# Side-chain swaps in a nanobody against a DUF4325 domain-containing protein

Target, a DUF4325 domain-containing protein: MENTVKIKKRYLFFRKEAKKILRDIFKIKNEQKNLKNIYLDFLQVAFISRSFSDELLNTINYLESQGVLVDIINLKPNLKKLINRVEKIKEKIQKETGLGVVDK

Starting nanobody, numbered sequentially along the chain: QVQLVESGGGLVQAEGSLRLSCLVSGDVPDILWMGWYRQAPGKQREFVARISGEGATYYADSVRGRFTISKDNSKKTLYLQMGSLQPEDTAVYYCRLDRDRTYWGQGTQVTVSS

Folding the sequences together gives this model.
Amino acid sequence: MENTVKIKKRYLFFRKEAKKILRDIFKIKNEQKNLKNIYLDFLQVAFISRSFSDELLNTINYLESQGVLVDIINLKPNLKKLINRVEKIKEKIQKETGLGVVDK
Amino acid sequence: QVQLVESGGGLVQAEGSLRLSCLVSGDVPDILWMGWYRQAPGKQREFVARISGEGATYYADSVRGRFTISKDNSKKTLYLQMGSLQPEDTAVYYCRLDRDRTYWGQGTQVTVSS
Repeated sequence: MENTVKIKKRYLFFRKEAKKILRDIFKIKNEQKNLKNIYLDFLQVAFISRSFSDELLNTINYLESQGVLVDIINLKPNLKKLINRVEKIKEKIQKETGLGVVDK
Repeated sequence: QVQLVESGGGLVQAEGSLRLSCLVSGDVPDILWMGWYRQAPGKQREFVARISGEGATYYADSVRGRFTISKDNSKKTLYLQMGSLQPEDTAVYYCRLDRDRTYWGQGTQVTVSS
């Protein structure tokens, strides 16, 4: 699909890798006016860190604030569970402090 | 097997209010995210709001402050309370649920007249 960002790395450790995904998305949006639906294809991904996951969630939340539908496809179940756990921790911190993401 | 059925759409005047419901049928033990999306004629489907398993809510800037997403786990129902409706909110509204895969409802039409 032309609106798909295929994640080529097998291991994702760093926040900068999630930020690169955002830049790749903006490249697609710049080429396809008013793109509102993006697929992130995790087929090749075997591992993600908690730091990457936290920044990925920031990226998704930002895109959603702009009305963009983000669909994560081919994500392995254990990685999905990790993202959910990171989101839960992130949300708990936000509720308790009234702030966004704090240091990880 | 999971099915999503939206209801509550209709015709409403600008500045009016409407409450959408999405009934979730089937066994859904591992719900990740639930949300509302919309598609106007000739437009791409876009994000409106979602609610996490822990109850945190997220909104598109275009609806923040006017729309409220909520859920009732006992009734297996997701809600979207829409206030201060404008003609640009006219669309088919879809319920979405993410667990093992993504599930979509068939949609409910919301039409806002001026």

All structures and binding effects described here came from computation, not measurement.

## Arg50 to Gly

Swapping the binder's CDR2 residue Arg50 to Gly sharply reduced predicted binding. The arginine had hydrogen-bonded to target Asn61 and formed salt bridges with Glu64 and Glu87. Glycine has no side chain to reach this acidic patch, which probably explains why the variant had no reliable pose.

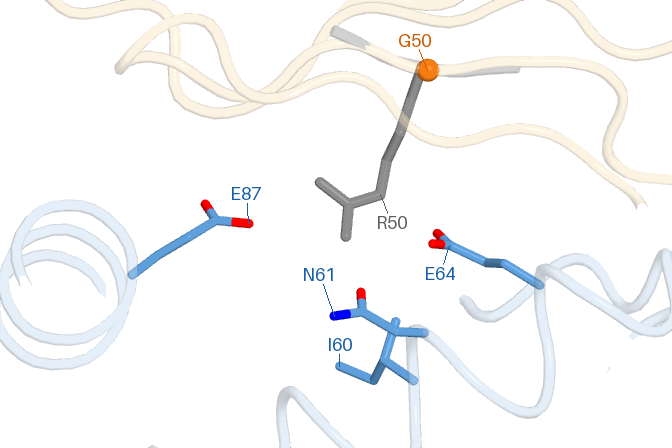
Arg50 (gray) to Gly (orange), overlaid on the earlier pose, with target Ile60, Asn61, Glu64 and Glu87 in blue. Each close-up shows one of several predicted models, with close polar atoms joined by dashes; the text goes by what most predictions agree on, which may be fewer bonds.

## Leu32 to Lys and Arg50 to Asn

Leu32 to Lys in CDR1, combined with Arg50 to Asn, ranked far lower. No convincing complex emerged. Leucine had packed against target Lys80 and Asn84, where another positive charge might be repelled, while asparagine is too short and neutral to replace arginine's salt bridges. Either swap could have been responsible.

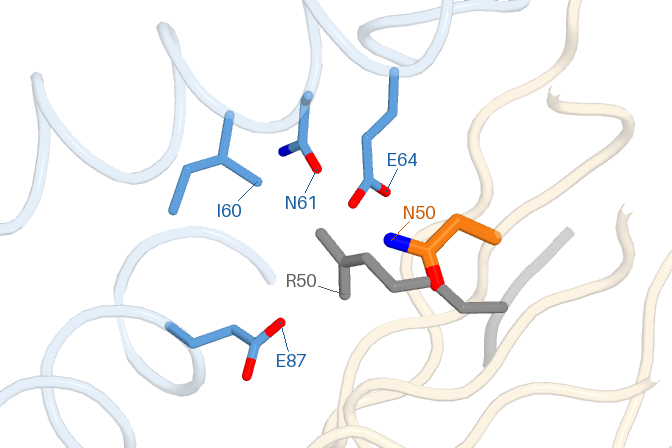
Arg50 to Asn near target Asn61, Glu64 and Glu87.

## Leu32 to Tyr

Leu32 to Tyr was predicted to be helpful, and this variant became the baseline. The contacts did not explain the gain: leucine had rested on target Lys80 and Asn84, whereas tyrosine only grazed Asn84.

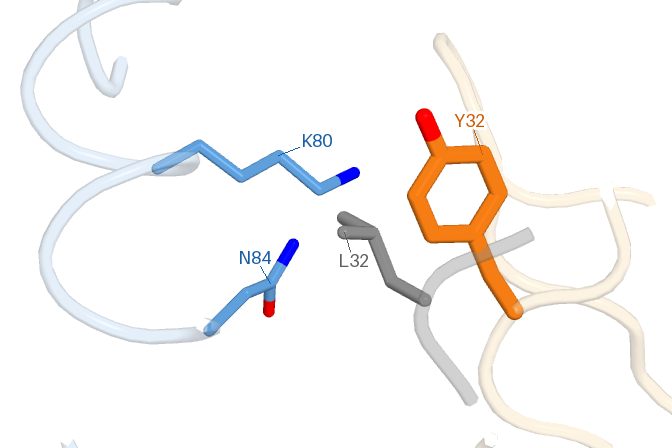
Leu32 to Tyr beside target Lys80 and Asn84.

## Ala56 to His and Tyr58 to Asn

Two CDR2 swaps, Ala56 to His and Tyr58 to Asn, brought a large predicted loss. Alanine had sat against target Glu91, while tyrosine packed on Asn61 and hydrogen-bonded to Glu91. The variant could not be placed reliably, perhaps through crowding by histidine, loss of the tyrosine, or both.

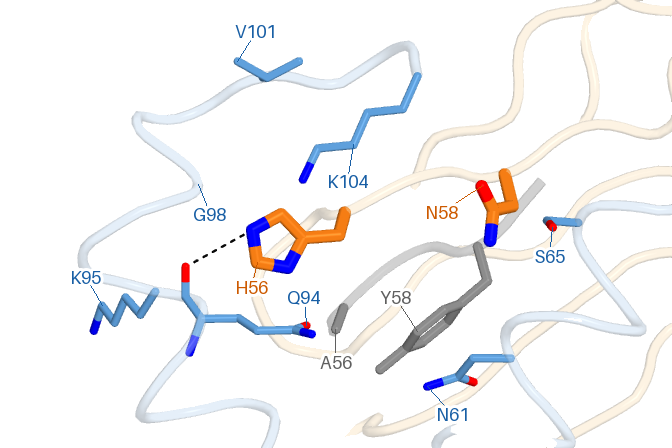
Ala56 to His and Tyr58 to Asn, with target residues including Asn61, Gln94 and Lys95.

## Gly55 to Ser and Thr102 to Val

Predicted binding improved with Gly55 to Ser in CDR2 and Thr102 to Val in CDR3, and both were carried forward. Position 55 made no lasting target contact before or after, and valine brushed target Asp71 just as threonine had. Serine may have restrained the loop, and valine suits a β-strand, but the contacts credited neither swap.

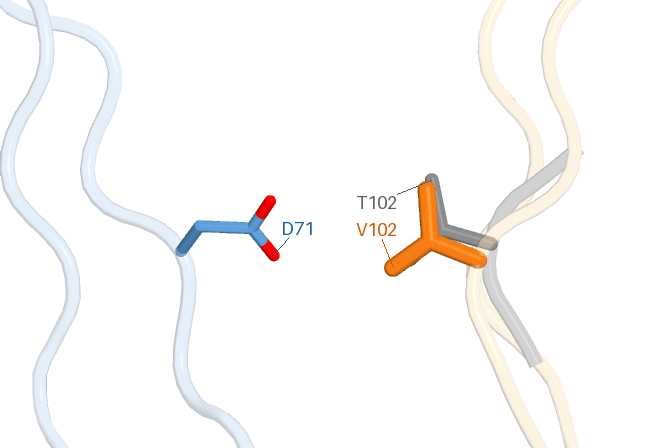
Thr102 to Val beside target Asp71.

## Asp98 to Ser and Asp100 to Phe

In CDR3, Asp98 to Ser with Asp100 to Phe ranked far below the baseline. Serine lost the salt bridge from Asp98 to target Lys80. Asp100 had only skimmed that lysine, whereas phenylalanine packed against Ile72, Leu75, Lys80, Ile83 and Asn84.

Elsewhere, binder Glu46 and Arg99 gained salt bridges, while Gln44, Phe47 and Arg50 lost packing contacts. Removing two negative charges near Lys80 may have outweighed the added contacts.

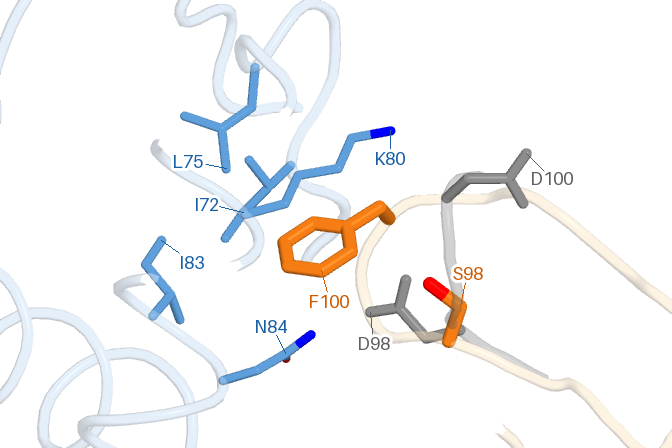
Asp98 to Ser and Asp100 to Phe, with the old binder overlaid on the new pose, near target Ile72, Leu75 and Lys80.

## Asp100 to Ala

On its own, Asp100 to Ala was predicted to be very harmful. The aspartate had made only glancing contact with target Lys80, yet the variant had no dependable pose. Its charge or its influence on loop shape may have mattered more than direct contact.

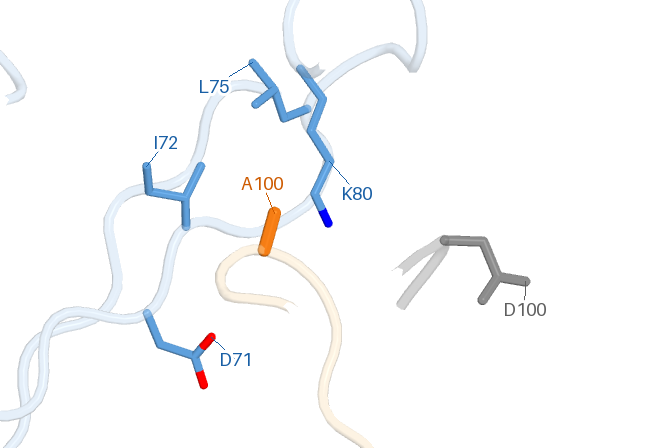
Asp100 to Ala, overlaid on the earlier pose, near target Asp71, Ile72 and Lys80.

## Tyr58 to Arg

A large predicted loss followed Tyr58 to Arg, and the binding arrangement became uncertain. Arginine might seem well suited to target Glu91, tyrosine's hydrogen-bond partner. However, its flexible chain probably could not reproduce the ring's packing against Asn61.

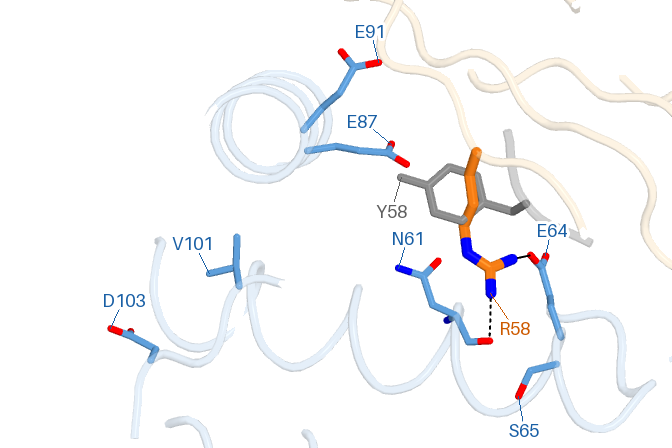
Tyr58 to Arg near target Asn61, Glu64 and Glu91.

## Tyr32 to Ser and Tyr58 to Ile

Tyr32 to Ser together with Tyr58 to Ile reduced predicted binding. In this baseline, Tyr32 packed against target Lys80 and Asn84, but the smaller serine kept no stable contact. Isoleucine lacked the hydroxyl that had bonded to Glu91 and only brushed Asn61 and Glu64. Both losses plausibly contributed.

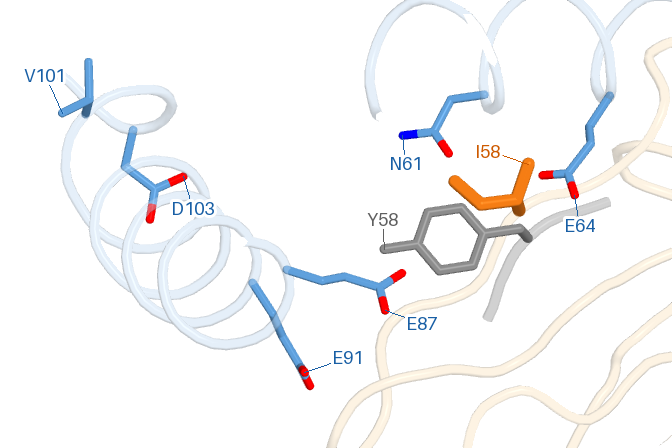
Tyr58 to Ile near target Asn61, Glu64 and Glu91.

## Arg50 to Thr and Ala56 to Val

The variant pairing Arg50 to Thr with Ala56 to Val ranked much lower. It yielded no trustworthy pose. Threonine could not supply arginine's salt bridges to target Glu64 and Glu87, a likely cause given the earlier glycine result. Valine added bulk beside Glu91, but its effect could not be separated.

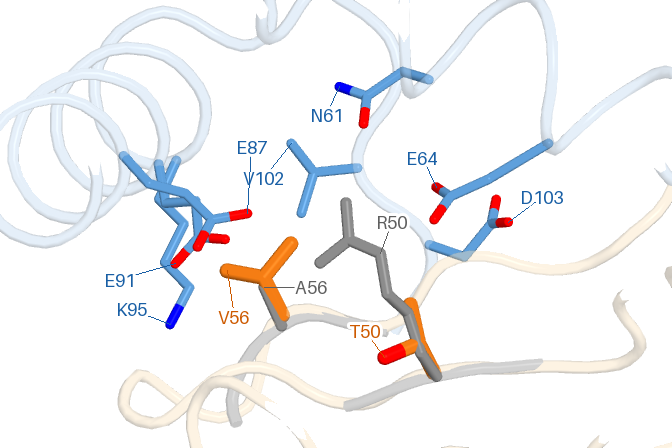
Arg50 to Thr and Ala56 to Val, overlaid on the earlier pose, near target Glu64, Glu87 and Glu91.

## Asp98 to Gln

Predicted binding fell steeply with Asp98 to Gln. The neutral amide traded the salt bridge with target Lys80 for a hydrogen bond to the Ile72 backbone. The binder also shifted: its Ala56 and Thr57 gained contacts along the target helix, while Gln44 and Glu46 lost contacts around target Lys36. As with serine, the missing negative charge was a plausible cause.

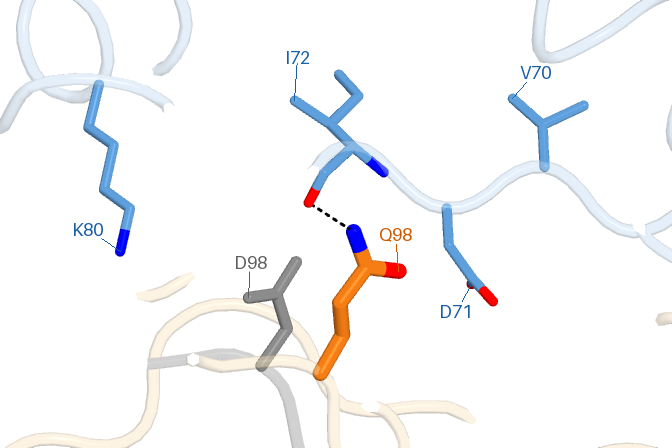
Asp98 to Gln near target Ile72 and Lys80.

## Tyr59 to Asp and Arg96 to Ile

Tyr59 to Asp in CDR2 plus Arg96 to Ile in CDR3 was predicted to be strongly harmful. No reliable complex was found. Tyrosine had lightly touched target Glu64 and Ser65, so aspartate risked charge repulsion, and isoleucine could not retain arginine's salt bridge to Asp71. The blame could not be divided between them.

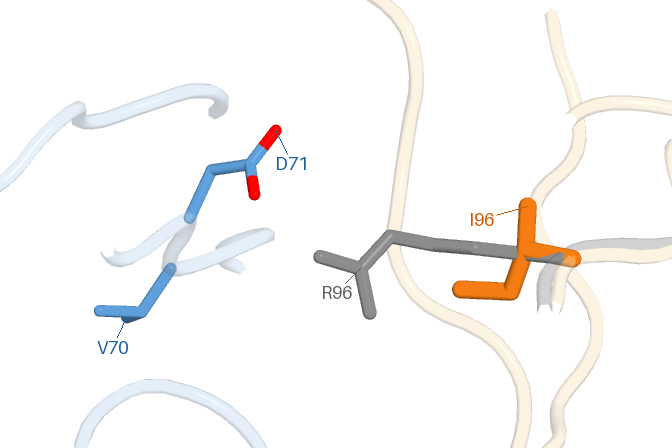
Arg96 to Ile, overlaid on the earlier pose, beside target Val70 and Asp71.

## Tyr32 to Trp and Tyr58 to Gly

Combining Tyr32 to Trp with Tyr58 to Gly greatly reduced predicted binding and left the pose unresolved. Tryptophan may have been too bulky where tyrosine met target Lys80 and Asn84. Alternatively, glycine's removal of the side chain contacting Asn61 and Glu91 may have been enough.

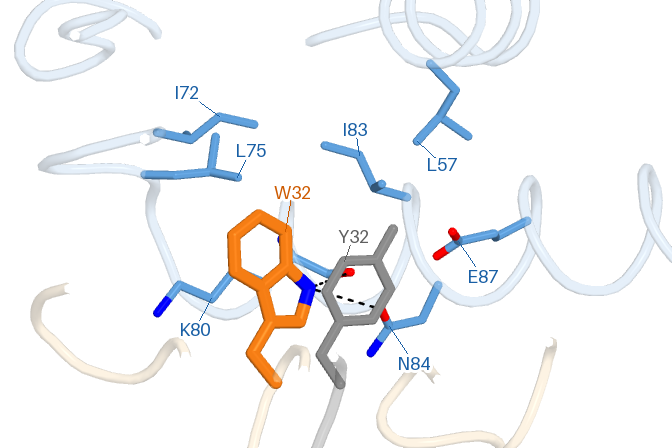
Tyr32 to Trp near target Lys80, Ile83 and Asn84.

## Tyr32 to Leu and Arg99 to Ser

Tyr32 to Leu with Arg99 to Ser in CDR3 gave a predicted gain and became the baseline. Where tyrosine had packed on target Lys80 and Asn84, leucine packed on Lys80 and Ile83 and bonded to Asn84 through its backbone. Serine kept arginine's backbone hydrogen bond to Lys80.

The pose shifted, bringing binder Asp30 against target Pro77 and Lys80 and binder Trp33 against Leu57, while Gln44 and Glu46 lost contacts around target Lys36. Removing a positive charge near Lys80 may have helped. Since tyrosine had earlier outranked leucine, the preference at position 32 may depend on its surroundings, but neither swap was isolated in this baseline.

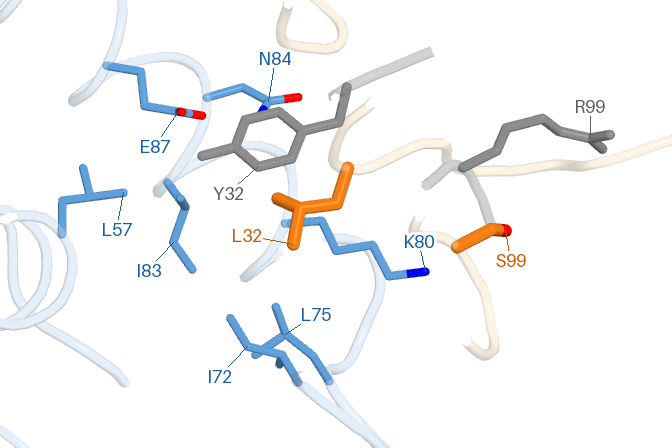
Tyr32 to Leu and Arg99 to Ser near target Lys80, Ile83 and Asn84.

## Ser52 to Glu

Ser52 to Glu in CDR2 ranked far lower. Serine had lain just within reach of target Asn84 and Glu87. A longer, acidic side chain probably crowded this spot or repelled Glu87, consistent with the absence of a credible pose.

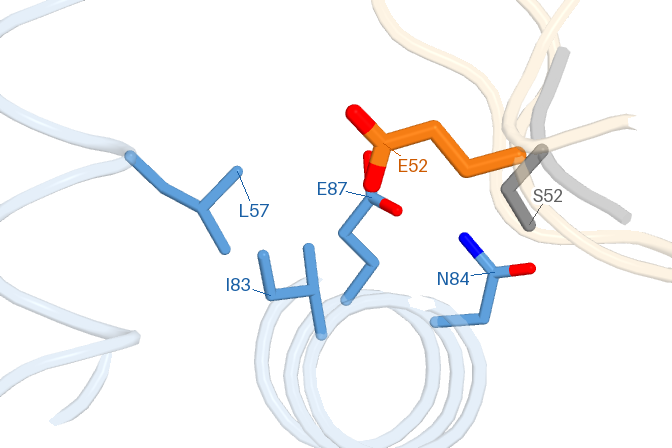
Ser52 to Glu, overlaid on the earlier pose, near target Asn84 and Glu87.

## Arg50 to Gln and Tyr58 to His

Arg50 to Gln alongside Tyr58 to His produced a large predicted loss, with no well-defined pose. In this baseline, both original residues contacted target Asn61, and arginine formed a salt bridge with Glu87. Glutamine retained hydrogen-bonding groups and histidine a ring, but the missing charge, the smaller ring or both apparently mattered.

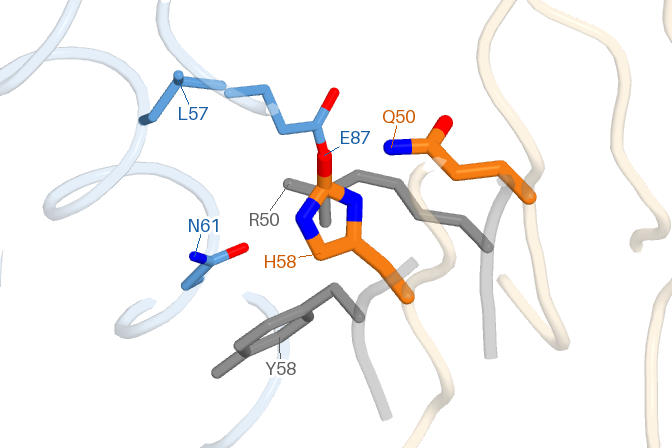
Arg50 to Gln and Tyr58 to His near target Leu57, Asn61 and Glu87.

## The final design and the target's preferences

The best design ranked far above the start in predicted binding, with a confidently modelled interface. It carried Gly55 to Ser, Arg99 to Ser and Thr102 to Val, with position 32 back at leucine.

Final sequence: QVQLVESGGGLVQAEGSLRLSCLVSGDVPDILWMGWYRQAPGKQREFVARISGESATYYADSVRGRFTISKDNSKKTLYLQMGSLQPEDTAVYYCRLDSDRVYWGQGTQVTVSS

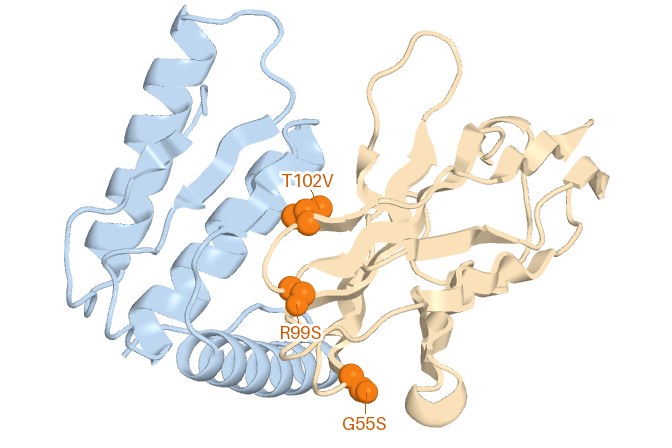
The final complex, with the target pale blue, the binder pale orange and side chains differing from the start as orange spheres.

The predictions favor a long, positive side chain at binder position 50, reaching target Asn61 and Glu87, and a tyrosine at 58 against Asn61. Every variant replacing either ranked lower. They also favor keeping Asp98 and Asp100, despite the latter's sparse contacts, and, less certainly, Arg96 opposite target Asp71.

Leucine or tyrosine suited binder position 32 beside target Lys80, depending on context. Binder Trp33 covered target Leu57, Ile60 and Ile72, while framework Tyr37, Arg45 and Trp104 packed on Leu69, although none of these was varied.

Small side chains appear preferable at binder positions 52 and 56, and Ser55, Ser99 and Val102 were each supported only as part of a pair. The predictions argue against placing an acid at position 52 near target Glu87, or giving up the binder's charged residues at 50, 98 and 100 for neutral ones, even when new contacts form.